# A nanobody against a 4Fe-4S dicluster domain-containing protein

## The starting design and its pose

The starting design was a 117-residue nanobody (VHH) modelled against a 4Fe-4S dicluster domain-containing protein. All structures and binding changes described here were predicted computationally, and none was confirmed by measurement.

Target sequence: MTMQQGFYFDQTVCTRCCTCIVACKDWHDVPAGPASYLRIKTVEKGVYPEVSVHHMFLSCYHCAEPVCVAACPAEAITKRSTDGIVVVDRDACLGKDSCGGACLDLCPYDAPQFGAEPDAKMQKCDFCIDRLEENKNPICVDACPFYALDAGPVEELRTRHGGAREVEGFNPDKVDPSLVVKPRIDTRGLKVQKIVTAPRPTQ

Starting nanobody sequence: QVQLQESGGGLVEAGGSLRLSCLGSGLFSEVHYVGWFRQAPGKEREFVASIVLTLDKPNYADSVKGRFTISRDNAKNTVYLQMSSLKPEDTAVYYCAGALYGPERVWGQGTQVTVSS

Predicted structure:
Amino acid sequence: MTMQQGFYFDQTVCTRCCTCIVACKDWHDVPAGPASYLRIKTVEKGVYPEVSVHHMFLSCYHCAEPVCVAACPAEAITKRSTDGIVVVDRDACLGKDSCGGACLDLCPYDAPQFGAEPDAKMQKCDFCIDRLEENKNPICVDACPFYALDAGPVEELRTRHGGAREVEGFNPDKVDPSLVVKPRIDTRGLKVQKIVTAPRPTQ
Amino acid sequence: QVQLQESGGGLVEAGGSLRLSCLGSGLFSEVHYVGWFRQAPGKEREFVASIVLTLDKPNYADSVKGRFTISRDNAKNTVYLQMSSLKPEDTAVYYCAGALYGPERVWGQGTQVTVSS
């Protein structure tokens, strides 16, 4: 029986400190440059004096309907049957200059990432499989000083935390991401004014 | 459900041109990506060209860059592969494939292109 792994994110406690981003880059040996497996999206709503700010954790959510798998011309991207983790075989990946990077183009969350090297191979969050095999949380979960993140089978996360699948500034799309969010709820009726993502995605 | 049908294949002299069509039927509006692939006898299927439909963004394999052009006509639910400066090594069965949501591709039946010397 497949136990779909996923993330929980609590918008009410995230401070945008980016500790999770640094920890993820360090664990995966991601060099300085445009590639970042995690990002924090900040949504500002309303106009003074009725303004709210909330943050959104961006990563690969190991979708139930991963369009990136179908769009890879080399079939380098697969969804694991045992835990639902979406992985890339970098040896099979053609490289961005060769295939055009449809996986990135079609991902609603920009989860596929490419470094600055010529014909860069795709890389992204792999749910820290090496840690999962040792019954440890992903490094981003353990690193968050405000306990805004959790990981595990998505149905267990929903039972433990409740939460929503859609929040302002985040749409689950038809890809069905494995993410549950505790929303910041003081945004009723407010209009989105500004969205900032840190680190900024590569153009 | 989506079905794809290739047409436009045939016999052409080296240096000539040919235009392939990939006609979509059914829920083609849910297709986000169309790729062209080819398979010569005794070889593995290889990527030729693609278009991300939502962005109108083409991409080409190095072997065809500058000679082939992919395009689409939304009104006709059709993606085209315009091939020019054809070489004998372009001889293959050409397939179109579409990506919807989920991991599965939809494939056409293929159309034969033969380039004579």
């Amino acid at each position: 029986m497949t136990m779909q792994q996923g993330f929980y994110f609590d918008q009410t406690v995230c401070t945008r400190c980016c500790t999770c981003i640094v920890a993820c880059k360090d664990w995966h040996d991601v060099p300085a440059g445009p590639a970042s497996y995690l990002r924090i999206k900040t949504v500002e709503k309303g106009v003074y004096p009725e303004v709210s700010v909330h943050h959104m954790f961006l990563s690969c959510y190991h979708c139930a309907e991963p369009v990136c798998v179908a769009a890879c011309p080399a079939e380098a991207i697969t969804k694991r049957s045992t835990d639902g983790i979406v992985v890339v075989d970098r040896d099979a990946c053609l490289g961005k200059d060769s295939c055009g990077g449809a996986c990135l183009d079609l991902c609603p969350y920009d989860a596929p990432q490419f470094g600055a090297e010529p014909d860069a191979k795709m890389q992204k969050c792999d749910f820290c499989i090496d840690r999962l095999e040792e019954n440890k949380n992903p490094i981003c979960v353990d690193a968050c000083p405000f306990y805004a993140l959790d990981a595990g089978p998505v149905e267990e996360l929903r039972t433990r935390h409740g939460g929503a699948r859609e929040v302002e500034g985040f749409n689950p799309d038809k890809v069905d991401p494995s993410l549950v969010v505790k929303p910041r709820i003081d945004t009723r009726g407010l209009k989105v004014q500004k969205i900032v993502t840190a680190p900024r995605p590569t153009q | 459900q989506v079905q794809l049908q290739e047409s436009g294949g045939g016999l052409v002299e080296a240096g000539g041109s040919l235009r392939l069509s990939c006609l979509g039927s059914g829920l083609f509006s849910e297709v986000h990506y169309v790729g062209w692939f080819r398979q010569a006898p005794g070889k593995e299927r290889e990527f030729v060209a693609s278009i991300v439909l939502t962005l109108d963004k083409p991409n080409y394999a190095d072997s065809v860059k500058g000679r082939f052009t992919i395009s689409r006509d939304n009104a006709k639910n059709t993606v085209y592969l315009q091939m020019s400066s054809l070489k004998p090594e372009d001889t293959a069965v050409y397939y179109c494939a579409g990506a919807l949501y989920g991991p599965e591709r939809v494939w056409g039946q293929g159309t034969q292109v033969t380039v004579s010397s």

Numbering runs sequentially along each chain, without an antibody scheme. The binder's CDR3 lay along the target's Pro66 to Cys72 stretch and reached its Lys174 and Val175. CDR2 faced the target's Ser98 to Leu106 region, where binder Lys57 formed a salt bridge with target Asp105. Tyr33 of CDR1 sat between these two patches, and framework residues Phe37 and Phe47 rested against target Pro73.

Each design carried one swap in the binder and was compared with the template, meaning the best design up to that point.

## CDR3 along the target's Glu65 to Ala71 stretch

Put simply, p.Ala99Trp was predicted to make the binder stick to the target much less tightly. The binder's alanine had rested against target Ala70, and with tryptophan no reliable pose emerged. A spot suited to a methyl group probably had no room for an indole ring.

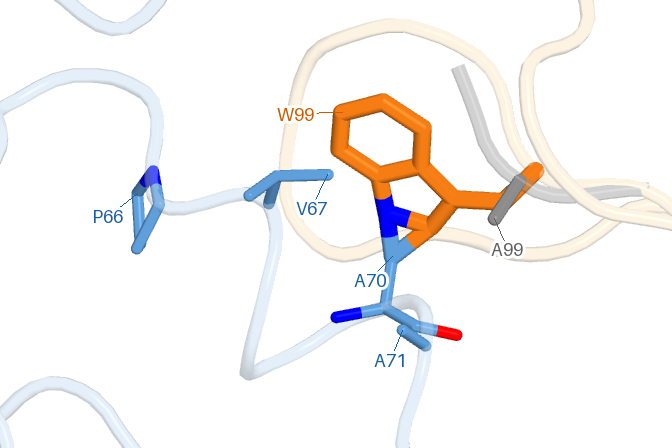
Close-up of p.Ala99Trp near target Ala70 and Ala71, with the old side chain in gray, the new one in orange and target residues in blue. Dashes in these pictures mark polar contacts in a single prediction; a bond that most other predictions lack is treated as absent in the text.

Setting p.Tyr101Glu against the template gave a tie in predicted binding. The binder's tyrosine had touched target Lys174 and Val175. Glutamate kept only the Lys174 contact and brought its negative charge near target Asp173. Neither change carried an evident cost, suggesting a forgiving position.

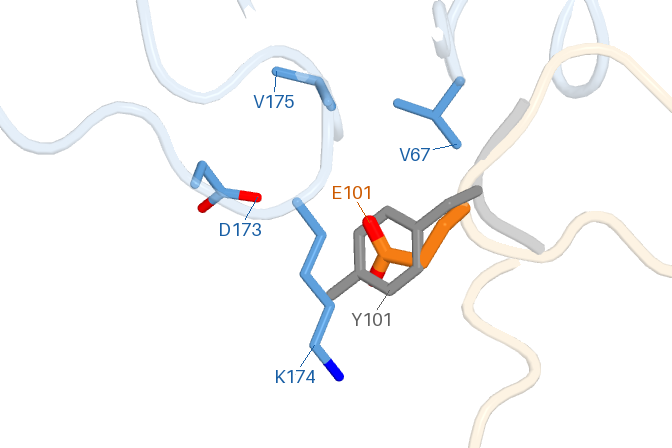
Close-up of p.Tyr101Glu with target Asp173, Lys174 and Val175.

With p.Tyr101Ser, the binder was expected to bind about as readily as before. Serine also kept target Lys174 and gave up Val175, while its backbone hydrogen-bonded to that of target Val67. Binder Arg45 gained a salt bridge with target Glu75. The aromatic ring appeared dispensable, but the swap offered no net gain and was not kept.

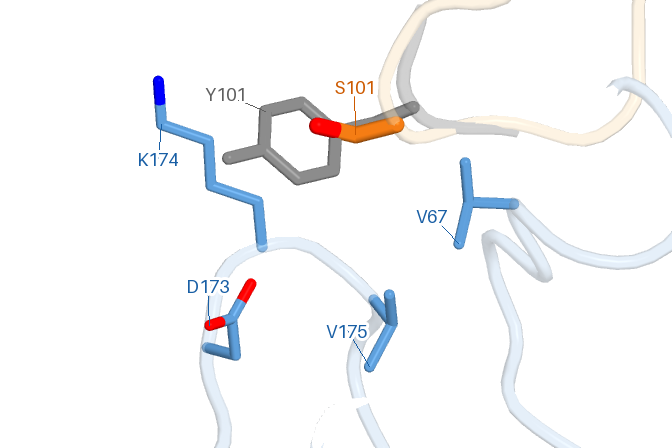
Close-up of p.Tyr101Ser with target Val67, Lys174 and Val175.

Judged against the template, the p.Gly102Ile variant's modelled hold on the target was far looser. The binder's glycine had only grazed target Glu65, Pro66, Val67 and Ala70, and the variant could not be placed with confidence. Glycine allows close approach and backbone angles that a branched residue resists, and either could have mattered.

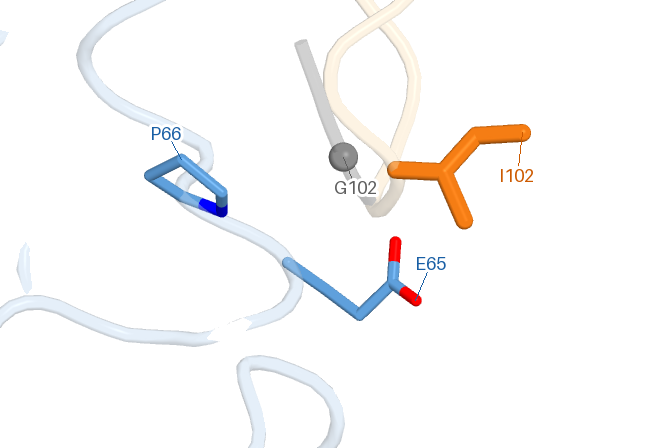
Close-up of p.Gly102Ile with target Glu65 and Pro66.

## CDR2 and CDR1 beside the target's Ala102 to Leu106 helix

What p.Val52Ile did to predicted binding was weaken it sharply. The binder's valine had nestled against target Ala102 and Leu106. Isoleucine kept both and also reached target Asp105, so lost contacts could not explain the result. The extra carbon may have crowded an already snug fit.

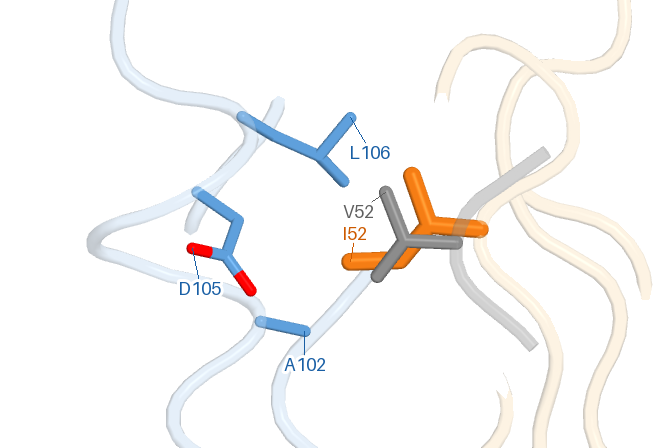
Close-up of p.Val52Ile with target Ala102, Asp105 and Leu106.

The model's output for p.Val52Leu was severely impaired binding. Leucine touched target Asp105 and Leu106 but left Ala102, and binder Lys57 no longer lay snugly against Asp105. A new salt bridge from binder Arg105 to target Glu75 did not compensate. Two differently branched replacements had fared badly, which pointed to size as the problem.

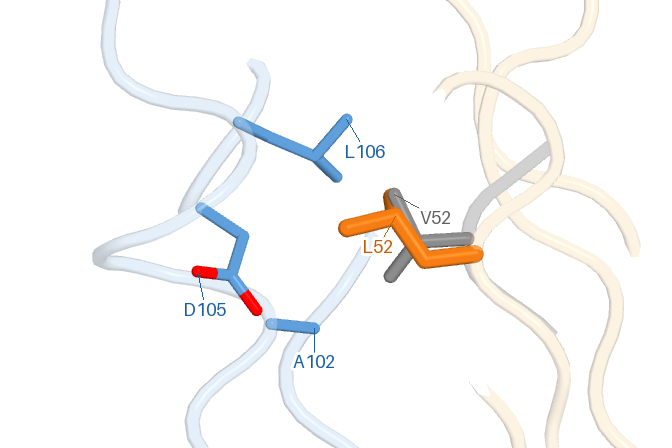
Close-up of p.Val52Leu with target Ala102, Asp105 and Leu106.

In short, p.Tyr33Trp was predicted to make the binder stick more tightly. The binder's tyrosine had touched target Ala71 and Ala102, whereas tryptophan touched only Ala71. Elsewhere, binder Arg105 gained the salt bridge with target Glu75, but that had also appeared with p.Val52Leu, so the contacts did not explain the gain well. The broader ring may have covered this nonpolar patch better. This design became the template.

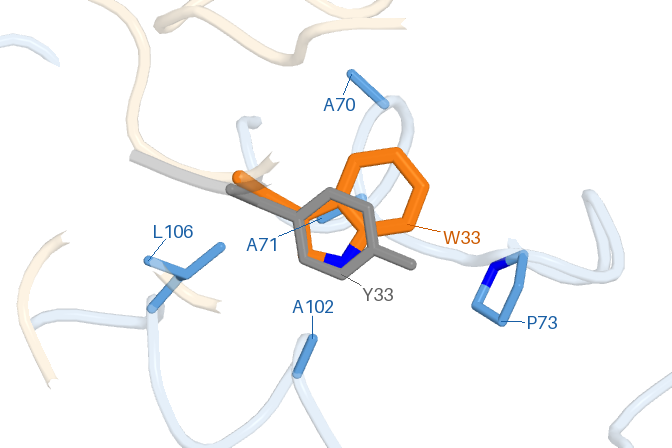
Close-up of p.Tyr33Trp with target Ala71, Ala102 and Leu106.

## Polar contacts of CDR3 and CDR2, and the packing beside them

Comparing p.Tyr101Asn with the new template gave a draw in computed binding. Here the binder's tyrosine touched target Lys174 and made a backbone hydrogen bond with target Val67, and asparagine did both. A bond between backbones needs no particular side chain, which may explain the tolerance. Added contacts from binder His32 to target Val67 and binder Arg45 to target Glu75 brought no net benefit, and tyrosine stayed.

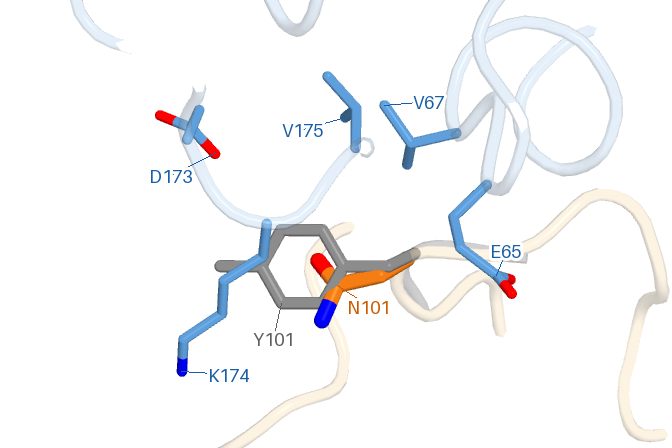
Close-up of p.Tyr101Asn with target Val67 and Lys174.

Carrying p.Asn59Ile, the binder was expected to bind less readily. Its asparagine had hydrogen-bonded to the backbone of target Ser98 and Cys99. Isoleucine preserved the packing against target Cys99 and Gly100, but its hydrocarbon side chain could not make those bonds. Binder Lys57 also lost its packing against target Asp105. This stretch of target backbone seemed to need a polar partner.

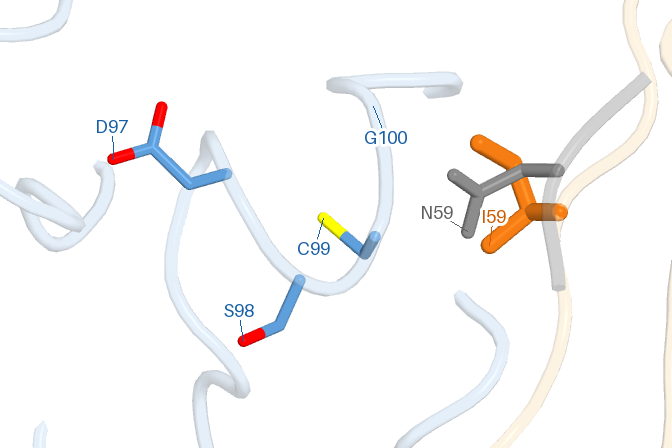
Close-up of p.Asn59Ile with target Ser98, Cys99 and Gly100.

Relative to the template, the p.Arg105Glu variant's predicted grip was much looser. The binder's arginine had lain against target Ala70, donated hydrogen bonds to the backbone of Ala70 and Cys72, and paired with Glu75. The variant had no dependable pose. Glutamate cannot donate those bonds and would face target Glu75 with a like charge, so both effects probably contributed.

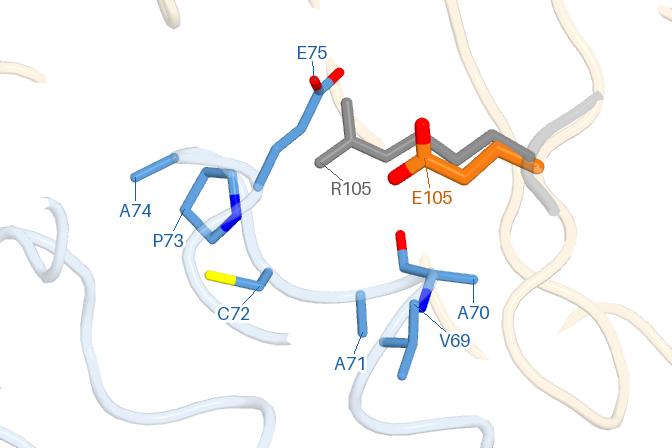
Close-up of p.Arg105Glu, laid onto the earlier design's pose, with target Ala70, Cys72 and Glu75.

The effect of p.Val52Ile, now alongside Trp33, was to weaken modelled binding. Valine and isoleucine both touched target Ala102, Asp105 and Leu106. However, binder Lys57 lost a hydrogen bond to the backbone of target Gly100, and binder Arg105 lost its salt bridge with target Glu75. The larger side chain may have nudged the binder away from its polar partners.

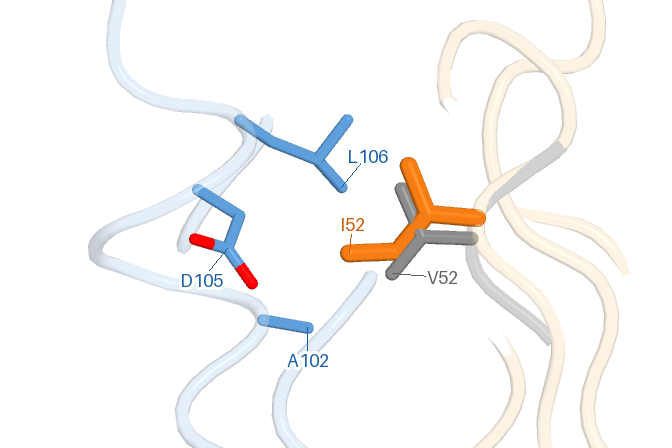
Close-up of p.Val52Ile in the Trp33 template, with target Ala102, Asp105 and Leu106.

For p.Lys57Gln, the model returned greatly impaired binding. The binder's lysine had lain along target Asp105, formed a salt bridge with it and hydrogen-bonded to the target's Gly100 backbone. Glutamine, shorter and neutral, merely brushed Asp105, and binder Asn59 lost its bond to target Ser98. Polarity alone appeared to be no substitute for lysine's charge and reach.

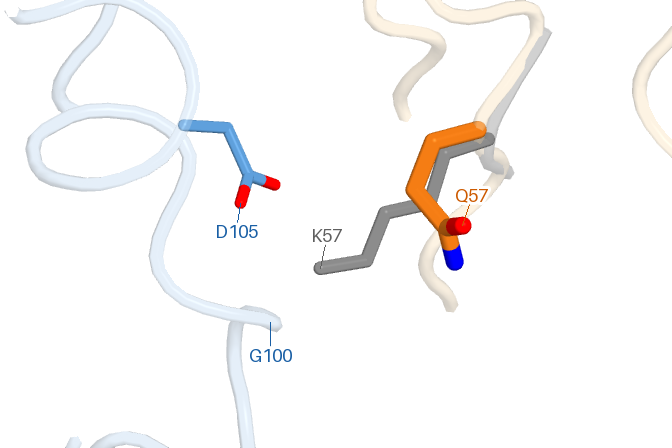
Close-up of p.Lys57Gln with target Gly100 and Asp105.

## The CDR3 tip and the contacts around the target's Asp105 and Leu106

Put simply, p.Gly102Ile on the Trp33 template was predicted to make the binder stick far less tightly. This time a pose was obtained, with isoleucine pressed against target Glu65 in place of glycine's light contacts. Neighboring binder Tyr101 lost its backbone bond with target Val67, suggesting that the loop had shifted to accommodate the side chain.

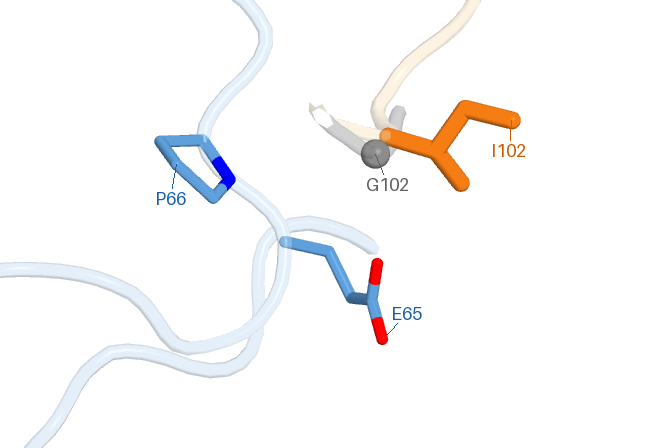
Close-up of p.Gly102Ile in the Trp33 template, with target Glu65 and Pro66.

Between p.Tyr101Gln and the template, predicted binding came out about even. Glutamine retained the backbone bond with target Val67 and the contact with Lys174, and added Val175. Binder His32 also reached target Val67. As with the other swaps at this position, the side chain's identity seemed to matter little, and the template was unchanged.

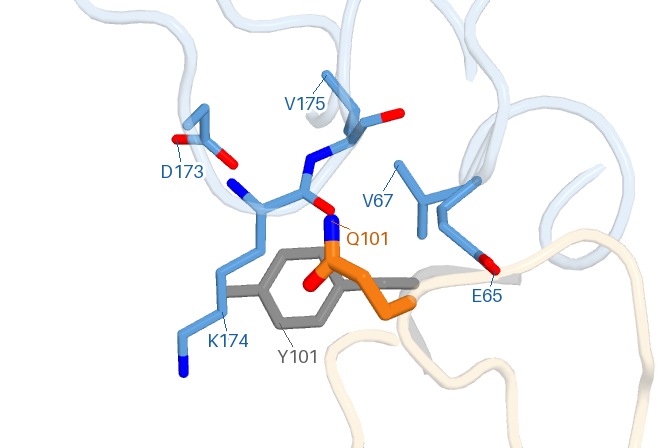
Close-up of p.Tyr101Gln with target Val67, Lys174 and Val175.

With p.Lys57Leu in place, the binder was expected to bind far less readily. Leucine hardly reached target Asp105 and could form neither the salt bridge nor the bond to target Gly100. Since polar and nonpolar replacements both did poorly, the long, positively charged side chain was probably what counted.

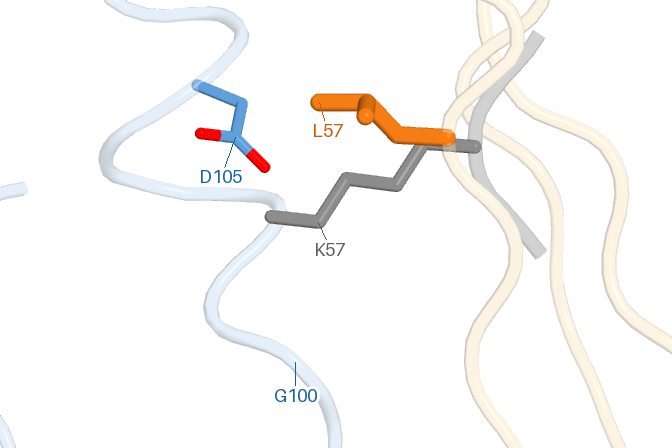
Close-up of p.Lys57Leu with target Gly100 and Asp105.

Next to the template, the p.Gly102Phe variant's computed hold was looser. Despite its size, phenylalanine only skimmed target Glu65, Pro66 and Ala70, and it lacked glycine's slight contact with Val67. The penalty was milder than with isoleucine, so bulk alone did not account for the results. Both swaps were consistent with a turn that favored glycine's flexible backbone.

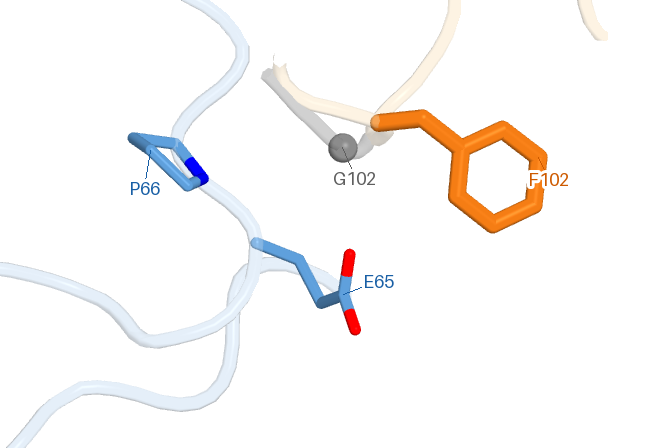
Close-up of p.Gly102Phe with target Glu65 and Pro66.

What p.His32Val did to predicted binding was strengthen it. Both residues at this CDR1 position touched target Leu106, and a compact, nonpolar valine plausibly suited that leucine better than a polar imidazole did. Binder Tyr101 traded its backbone bond with target Val67 for packing against it, and binder Arg105 lost its salt bridge with target Glu75, so neither lost interaction appeared essential. The swap was kept.

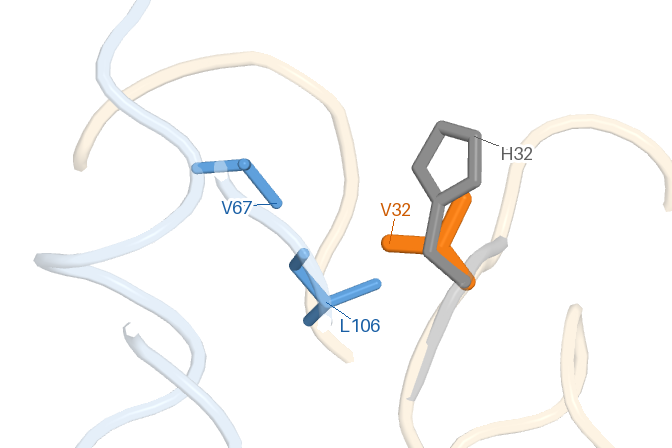
Close-up of p.His32Val with target Val67 and Leu106.

## The whole interface

The best design overall was p.His32Val + p.Tyr33Trp. It had a confidently modelled interface and was predicted to bind far better than the starting design.

Final nanobody sequence: QVQLQESGGGLVEAGGSLRLSCLGSGLFSEVVWVGWFRQAPGKEREFVASIVLTLDKPNYADSVKGRFTISRDNAKNTVYLQMSSLKPEDTAVYYCAGALYGPERVWGQGTQVTVSS

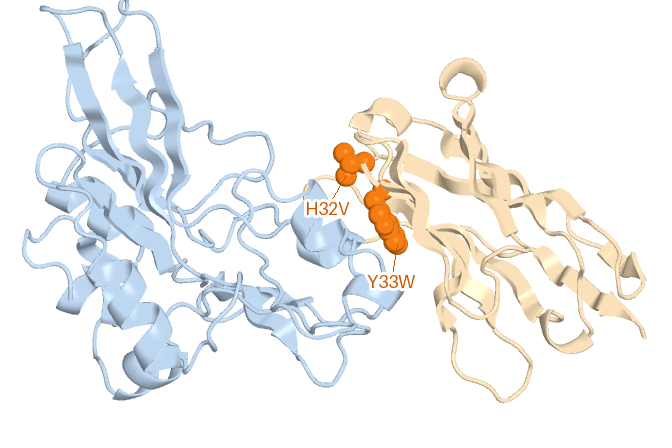
The whole final complex, with the target in pale blue, the binder in pale orange and the side chains that differ from the start as orange spheres.

## What the predictions favored for this target

The predictions favored nonpolar CDR1 side chains over the target's helices: valine at binder position 32 against target Leu106, and tryptophan at 33, which touched target Ala71 and Leu106 in the final model. Binder Phe37, Phe47, Leu55 and Pro103 also lined the interface but were never varied.

Three polar binder residues appeared to anchor the pose. Lys57 supplied a long positive side chain for target Asp105, Asn59 bonded to the target's backbone at Ser98 and Cys99, and Arg105 bonded to it at Ala70 and Cys72. Removing that charge or hydrogen bonding lowered predicted binding in every case tried.

The models also favored keeping the binder's Ala99, Gly102 and Val52 small, since every enlargement there was penalized. Binder position 101 accepted acidic and neutral polar side chains without gain or loss. Extra contacts alone were a poor guide, and the swaps to avoid were those that added bulk at the small positions or stripped a polar anchor.